Single substitutions in a minibinder designed against YyaC

The target is the putative sporulation protein YyaC from Thermosyntropha, or possibly one domain of it: MYRLEKHYAEPDIIENLAGVLHEIYLIYDAEPLFICLGSDRHILDCFGPLTGTMAKELAPDLCLYGTLDEPIHSGNIGLFMEKIKEKYNKGYVIIAVDASLGNIRDLGVIRIREGPILPGKALDKRLPPVGQIAITGIVGEKLGDKNLSSLKPKSIKHVYHMARVLSRAIALGHKRWE

The starting design is a 69-residue minibinder: MKKSEELKERMEALAKADKENVREEMEAVAKEFGAKAIFDYDDEQEANYVAVTFKEDGGIESFVEYLEN

Co-folded model of the target and the binder:
């Protein structure tokens, strides 16, 4: 169940995304805190940290973690989430941003839904769920049980464009939460 | 016992129940505790789950329970 499901090239996508972020702010009565998940080592997995980097450049005082310089991924997310919980436990709704695989027809689609990102397992331990809201970008085709890291990416194009529109929407929304 | 621990125990018990209306009961339990229940599917685990969001000690907290059905 998506609050928004739109391709990055659709008209007014930045305004539509910012509008949904504003609705989330009102529903939770809390300022959004963005956690952008992913790695800087794989083109398809950099959607989160690229979005975070772009958003921080547009709005340096934004409450956001996960950038190309300081990525949050399966290897460090457990310890990071414990630290964030202690520091930002009050007054925030956590919005997780991550890459996803899906139908090839949905390549470049950005989705916003209620519910966490489930980062899966590392070293046979279940990683904690991240956030109350999930923003996902479809970066590639889901083929059987293949995961994102096993794919041979062909181009950064869709990742870049999704990150560009989402980062601008985040920055625009940030100005409206005052 | 904290309200959040009781809520989690109630949801864990319902997640293991073998009955058709478990989601309606989970929504009712969530409402009883002032929490929100969101149901979705985890492709990696190939399982349905409920994400429960609630306020405790001035913050927003969540947990996840996987459903057997």
């Amino acid at each position: 169940m998506y609050r928004l499901e739109k391709h990055y090239a659709e008209p007014d996508i930045i305004e539509n995304l910012a509008g949904v972020l504003h609705e989330i702010y009102l529903i939770y009565d809390a300022e959004p805190l963005f956690i952008c998940l992913g790695s800087d080592r794989h083109i398809l997995d950099c959607f989160g940290p690229l979005t975070g980097t772009m958003a921080k450049e547009l709005a340096p005082d934004l409450c956001l973690y996960g950038t190309l310089d300081e990525p949050i991924h399966s290897g460090n997310i457990g310890l990071f989430m414990e630290k964030i919980k202690e520091k930002y436990n009050k007054g925030y709704v956590i919005i997780a941003v991550d890459a996803s695989l899906g139908n090839i027809r949905d390549l470049g689609v950005i989705r916003i839904r209620e519910g966490p990102i489930l980062p899966g397992k590392a070293l046979d331990k279940r990683l904690p769920p991240v956030g109350q809201i999930a923003i996902t970008g479809i970066v590639g085709e889901k083929l059987g049980d293949k995961n994102l890291s096993s794919l041979k990416p062909k181009s950064i194009k869709h990742v870049y464009h999704m990150a560009r529109v989402l980062s601008r929407a985040i920055a625009l929304g940030h100005k409206r939460w005052e | 016992m904290k309200k959040s621990e009781e809520l989690k125990e109630r949801m864990e018990a319902l997640a293991k129940a073998d009955k058709e209306n478990v989601r309606e009961e989970m929504e009712a339990v969530a409402k009883e505790f002032g929490a929100k229940a969101i149901f979705d599917y985890d492709d990696e685990q190939e399982a349905n789950y409920v994400a429960v969001t609630f306020k405790e000690d001035g913050g927003i907290e969540s947990f996840v329970e996987y459903l057997e059905n």

The binder presents three β-strands to a site made largely of target loops. On the first strand, binder Lys36 forms a salt bridge with target Glu114, Ile38 packs against that same glutamate, and Asp42 rests on Leu118. On the second, binder Tyr49, Ala51 and Thr53 meet target Leu118, Pro116 and Gln132, respectively. On the third, binder Ile60 lies against target Tyr28, Val93 and Gln132, Ser62 hydrogen-bonds to Gln132, Val64 covers Pro129, and Tyr66 packs against and hydrogen-bonds to Arg126.

All structures and outcomes reported here come from computation, and none from measurement. Each variant adds one substitution to the current lead, which is at first the starting design.

Applied to the starting design, Lys36→Met strongly disfavors predicted binding. The first-strand lysine pairs with target Glu114, although it also sits near the like charge of target Arg3. Methionine is similar in length but neutral, and with it the binder no longer settles into a reliable pose. The salt bridge appears to be worth more than any relief from repulsion by Arg3, and lysine stays.

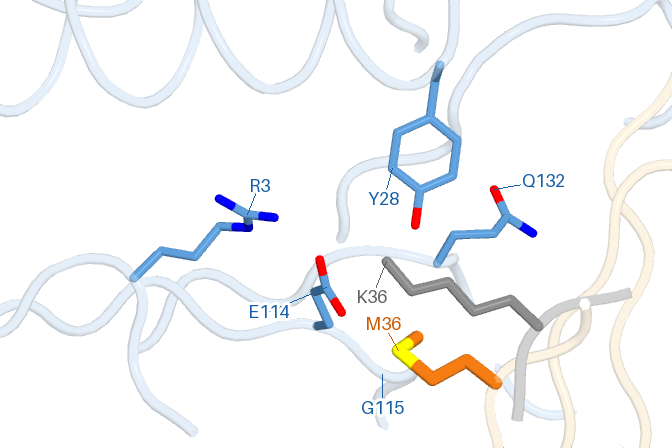
Lys36→Met is shown near target Arg3, Tyr28 and Glu114, with the old side chain in gray, the new one in orange and target residues in blue. Only one of the repeated predictions is pictured each time, with dashes for its possible hydrogen bonds; the description keeps to bonds found in a majority of the models.

Against the target, the Gly59→Ala variant is predicted to perform better than the current lead. The third-strand glycine only grazes target Asn89 and Lys90, and alanine grazes Asn89 alone. Elsewhere, binder Lys55 gains a hydrogen bond to the backbone of target Tyr28. Alanine restricts the backbone more than glycine does, so the benefit may come from a steadier strand. This variant becomes the current lead.

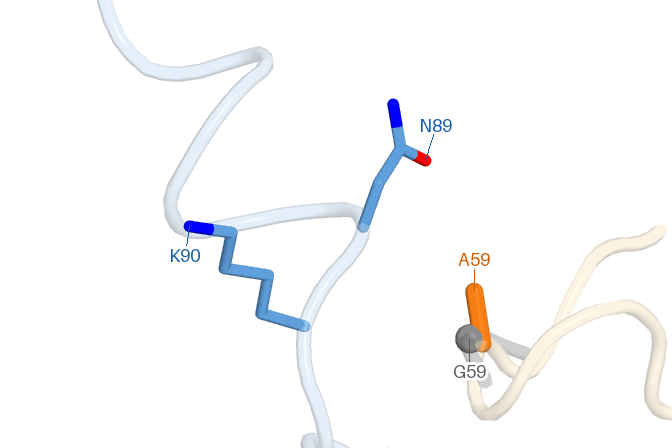
Gly59→Ala is shown with target Asn89 and Lys90.

Ser62→Met is expected to weaken binding sharply. The serine, in the third strand, hydrogen-bonds to target Gln132, and the methionine variant yields no dependable model of the complex. Methionine lacks the hydroxyl and needs more room, and either difference could be responsible. The substitution is dropped.

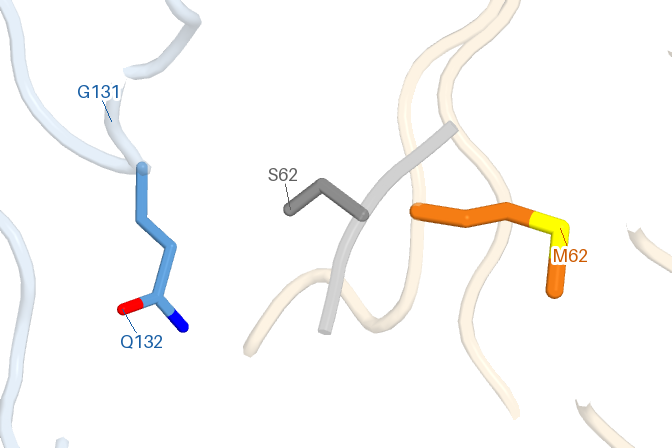
Ser62→Met is shown with target Gly131 and Gln132.

In comparison to the current lead, the binder carrying Gln45→Met shows essentially no change in predicted affinity. In the lead, this loop glutamine hydrogen-bonds to target Arg126, whereas methionine keeps no consistent contact with the target. A hydrogen bond from a mobile loop may add little, since water can satisfy both partners. The lead is unchanged.

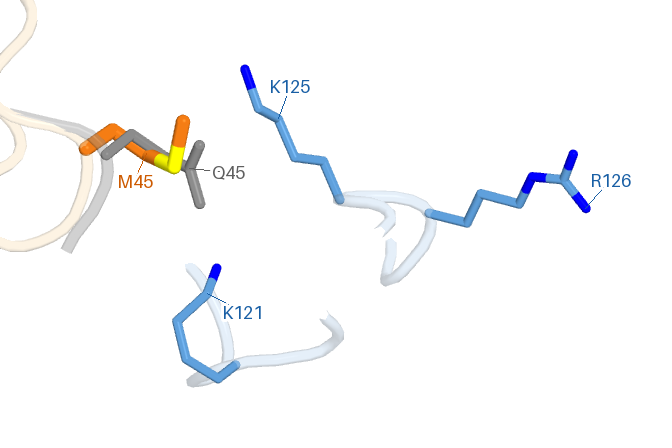
Gln45→Met is shown with target Lys121, Lys125 and Arg126.

Ser62→Thr favors binding in the model. Threonine preserves the hydrogen bond to target Gln132 and, with its extra methyl group, also packs against Pro116. The backbone of binder Asp57 now hydrogen-bonds to target Lys90, and binder Gly58 bonds backbone to backbone with target Gly91, while the Lys55 bond to Tyr28 disappears. Threonine suits β-strands and seems to add packing without giving up the polar contact. It is carried forward alongside Ala59.

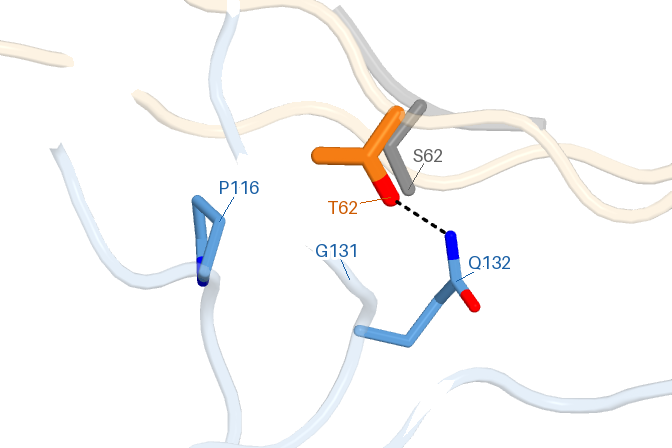
Ser62→Thr is shown with target Pro116, Gly131 and Gln132.

The Gln45→Asn variant is computed to perform on par with the current lead. In this lead the glutamine merely brushes target Lys121, and the shorter asparagine brushes Lys121 and Arg126. Together with the methionine result, this suggests that the interface depends little on this loop side chain. Glutamine is retained.

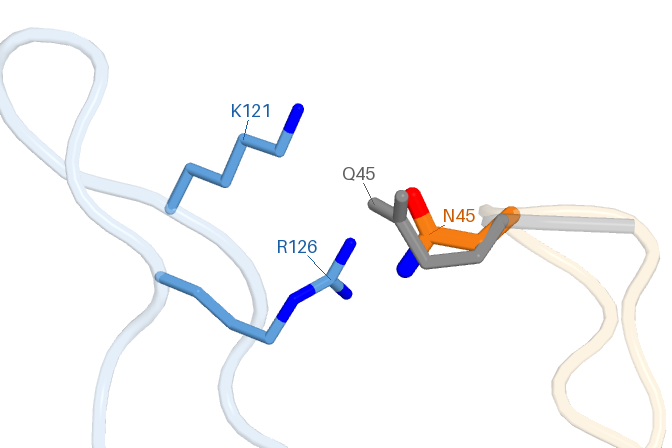
Gln45→Asn is shown with target Lys121 and Arg126.

Glu44→Arg is expected to leave binding about as it is. The loop glutamate has only a glancing contact with target Asn147, while arginine packs against Gly120. Neither the charge reversal nor the new contact makes an appreciable difference, as might be expected at an exposed edge of the interface. The substitution is not adopted.

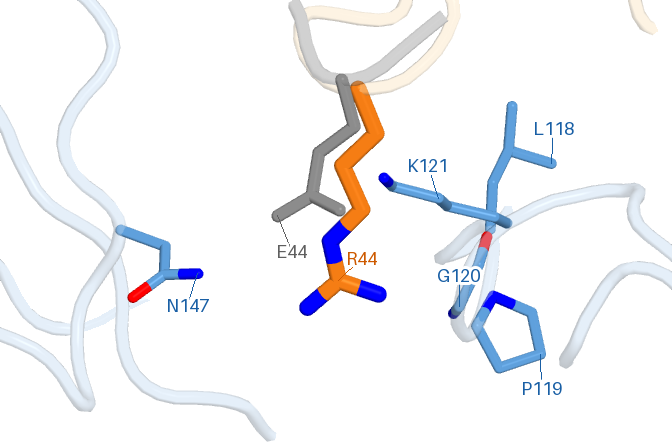
Glu44→Arg is shown with target Gly120, Lys121 and Asn147.

Relative to the current lead, the binder carrying Thr53→Gly shows a large loss of predicted affinity. The second-strand threonine touches target Tyr28 and Gln132 only lightly in this lead, and glycine makes no lasting contact. The backbone hydrogen bonds from binder Asp57 and Gly58 to target Lys90 and Gly91 are also lost. Glycine is a poor strand former, so it may loosen the strand that leads into their loop. Threonine stays.

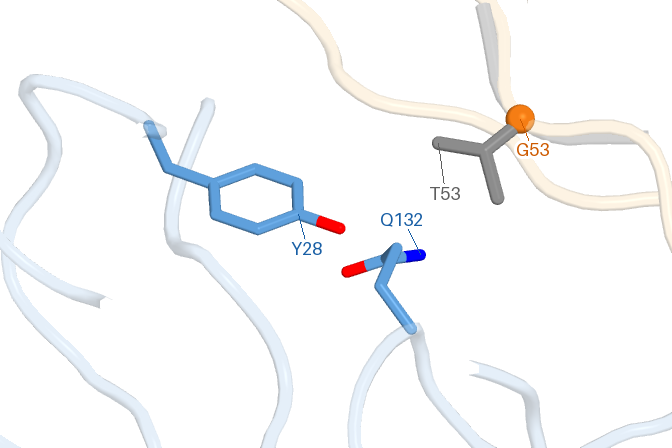
Thr53→Gly is shown with target Tyr28 and Gln132.

Applied to the current lead, Thr62→Trp heavily disfavors predicted binding. Threonine fits against target Pro116 and hydrogen-bonds to Gln132, but with tryptophan no well-defined complex emerges. As with methionine, the likely causes are excess bulk and the missing hydroxyl. The variant is set aside.

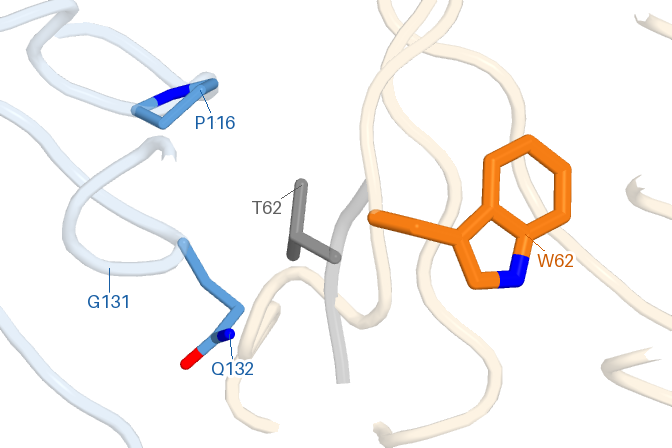
Thr62→Trp is shown with target Pro116, Gly131 and Gln132, with the variant superimposed on the earlier design's pose.

The Phe63→Trp variant outperforms the current lead in the prediction. Both aromatic side chains make only marginal contact with target Pro129, so direct contacts do not explain the gain. Binder Lys55, however, now hydrogen-bonds to the backbone of target Tyr28 and Asp29. Side chains alternate faces along a strand, so residue 63 probably points away from the face that bears Thr62 and Val64, and it may act through the binder's own packing. Trp63 joins Ala59 and Thr62 in the current lead.

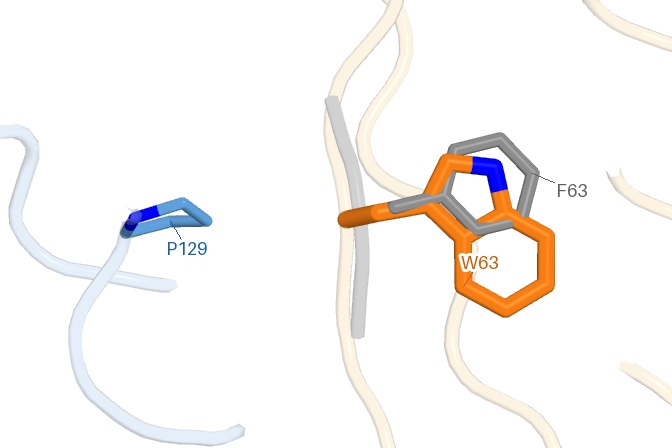
Phe63→Trp is shown with target Pro129.

Ala51→Asn is expected to weaken binding severely. The second-strand alanine packs its methyl group against target Pro116, and the asparagine variant finds no convincing placement on the target. A larger, polar amide is probably hard to bury against a proline ring, which offers it no hydrogen-bonding partner. Alanine is kept.

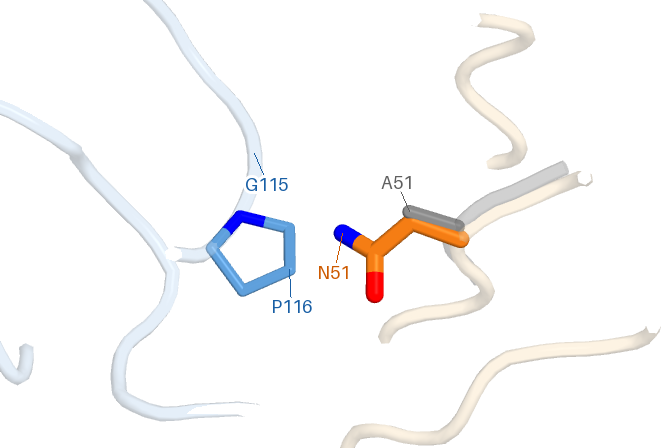
Ala51→Asn is shown with target Gly115 and Pro116.

Compared with the current lead, the binder carrying Ile60→Leu shows little or no change in modelled affinity. Both residues pack from the third strand against target Tyr28, Val93 and Gln132. This largely hydrophobic patch seems to accept either branching pattern in a side chain of this size. The lead keeps isoleucine.

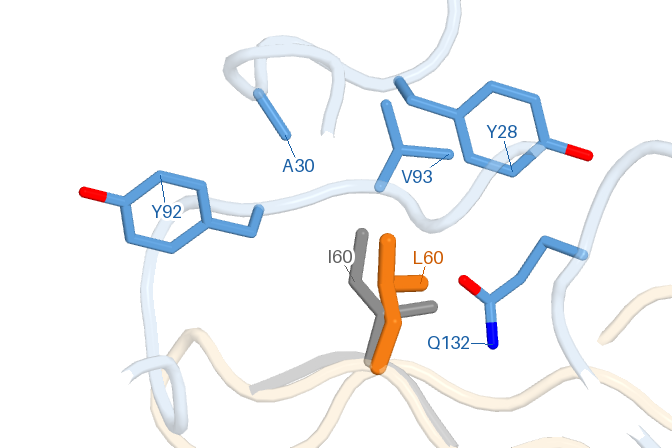
Ile60→Leu is shown with target Tyr28, Val93 and Gln132.

Lys36→Arg is roughly binding-neutral in the model. Arginine maintains the salt bridge with target Glu114, packs against Glu114 and Tyr28, and no longer lies close to Arg3, yet these differences bring no clear advantage. Set beside the methionine result, this points to positive charge as the feature that matters here. Lysine remains.

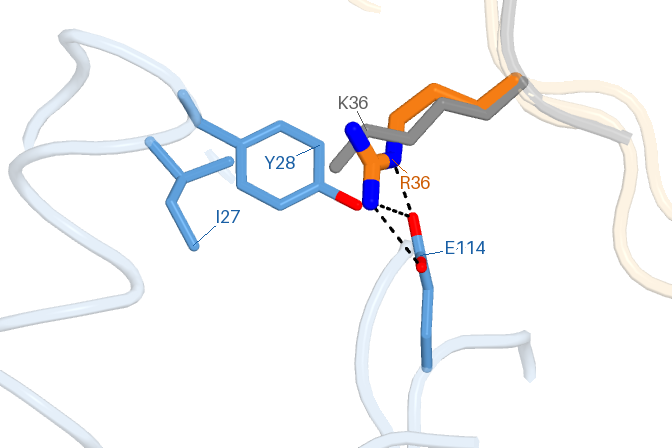
Lys36→Arg is shown with target Ile27, Tyr28 and Glu114.

Against the target, the Asp42→Gln variant is predicted to perform far worse than the current lead. The first-strand aspartate packs against target Leu118, whereas glutamine only skims target Tyr2 in a shifted pose. Binder Ile38 picks up a contact with target Gly115, but the backbone hydrogen bonds of binder Asp57 and Gly58 are lost. The longer side chain may fit poorly beside Leu118, although this variant cannot separate length from charge. It is not carried forward.

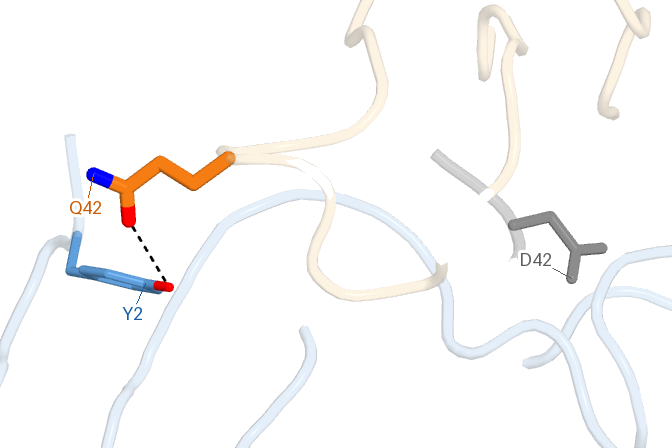
Asp42→Gln is shown with target Tyr2, with the old binder superimposed on the new pose.

Thr62→Ile is expected to reduce binding greatly. The binder adopts a different pose, in which isoleucine has no stable target contact to replace those with Pro116 and Gln132. Isoleucine is β-branched like threonine and only modestly larger, so branching alone is evidently insufficient. Across the residues tried here, a small side chain with a hydroxyl for Gln132 best accounts for the results. Threonine is retained.

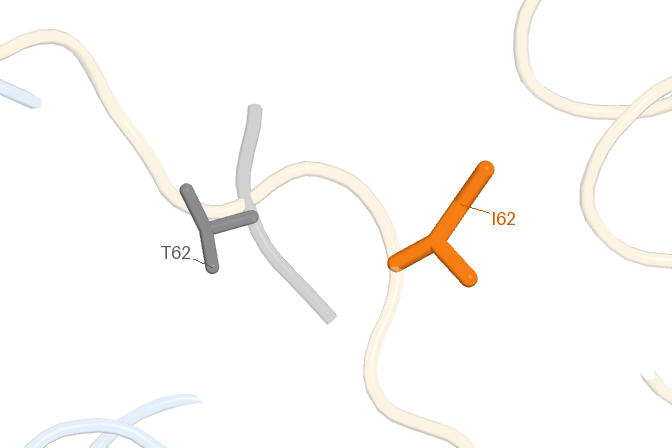
Thr62→Ile is shown with the old binder superimposed on the new pose and no target residue close enough to draw.

In comparison to the current lead, the binder carrying Glu44→Pro shows a loss of predicted affinity. In this lead the glutamate just reaches target Gly120, while proline makes no regular contact, and nearby binder Asp42 loses its packing against target Leu118. Because arginine is tolerated here, the cost more likely reflects proline's constraint on the loop backbone than the loss of negative charge. Glutamate stays.

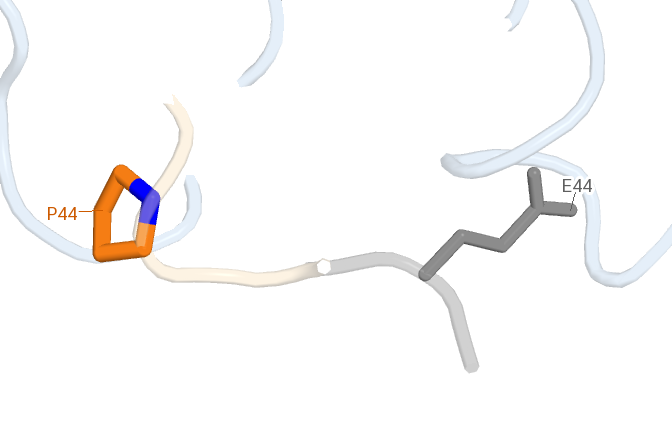
Glu44→Pro is shown with the old binder superimposed on the new pose and no target residue near enough to draw.

Val64→Ala disfavors predicted binding. The third-strand valine packs against target Pro129, whereas the smaller alanine only grazes Pro129 and Leu118. Binder Lys55 also loses its hydrogen bond to the backbone of target Asp29. Valine's branches appear to supply hydrophobic contact that a lone methyl group cannot, and the lead is unchanged.

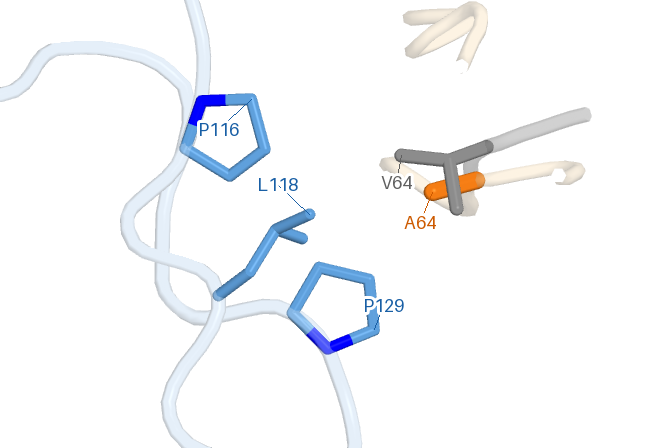
Val64→Ala is shown with target Pro116, Leu118 and Pro129.

The best design overall carries Gly59→Ala/Ser62→Thr/Phe63→Trp. It is predicted to bind far better than the starting design, and its interface is modelled with confidence. Its sequence is: MKKSEELKERMEALAKADKENVREEMEAVAKEFGAKAIFDYDDEQEANYVAVTFKEDGAIETWVEYLEN

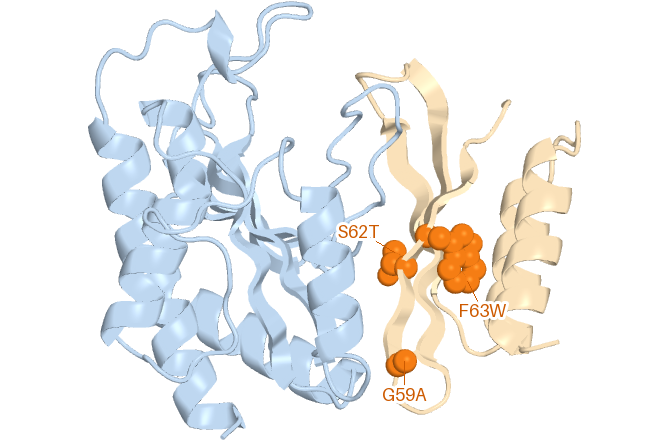
The final complex is shown with the target in pale blue, the binder in pale orange and the side chains that differ from the start as orange spheres.

For this target, the predictions favor a closely fitted sheet with a positive charge at binder position 36, lysine or arginine, facing target Glu114. Position 62 calls for a small hydroxyl-bearing residue, preferably threonine, which reaches both Gln132 and Pro116. The favored packing comes from a small Ala51 on target Pro116, Val64 on Pro129, Asp42 on Leu118, and isoleucine or leucine at position 60 against Tyr28 and Val93. Binder Ile38, Tyr49 and Tyr66 also pack against the target, but their importance is untested. Thr53, Ala59 and Trp63 seem to help largely indirectly, alongside hydrogen bonds from binder Lys55, Asp57 and Gly58 to the target's Tyr28–Asp29 and Lys90–Gly91 segments.

Loop positions 44 and 45 accept some variation without predicted gain. The predictions argue against removing the charge at position 36, placing larger residues without a hydroxyl at 62, introducing asparagine at 51 or glutamine at 42, trimming the side chains at 53 or 64, and putting proline at 44.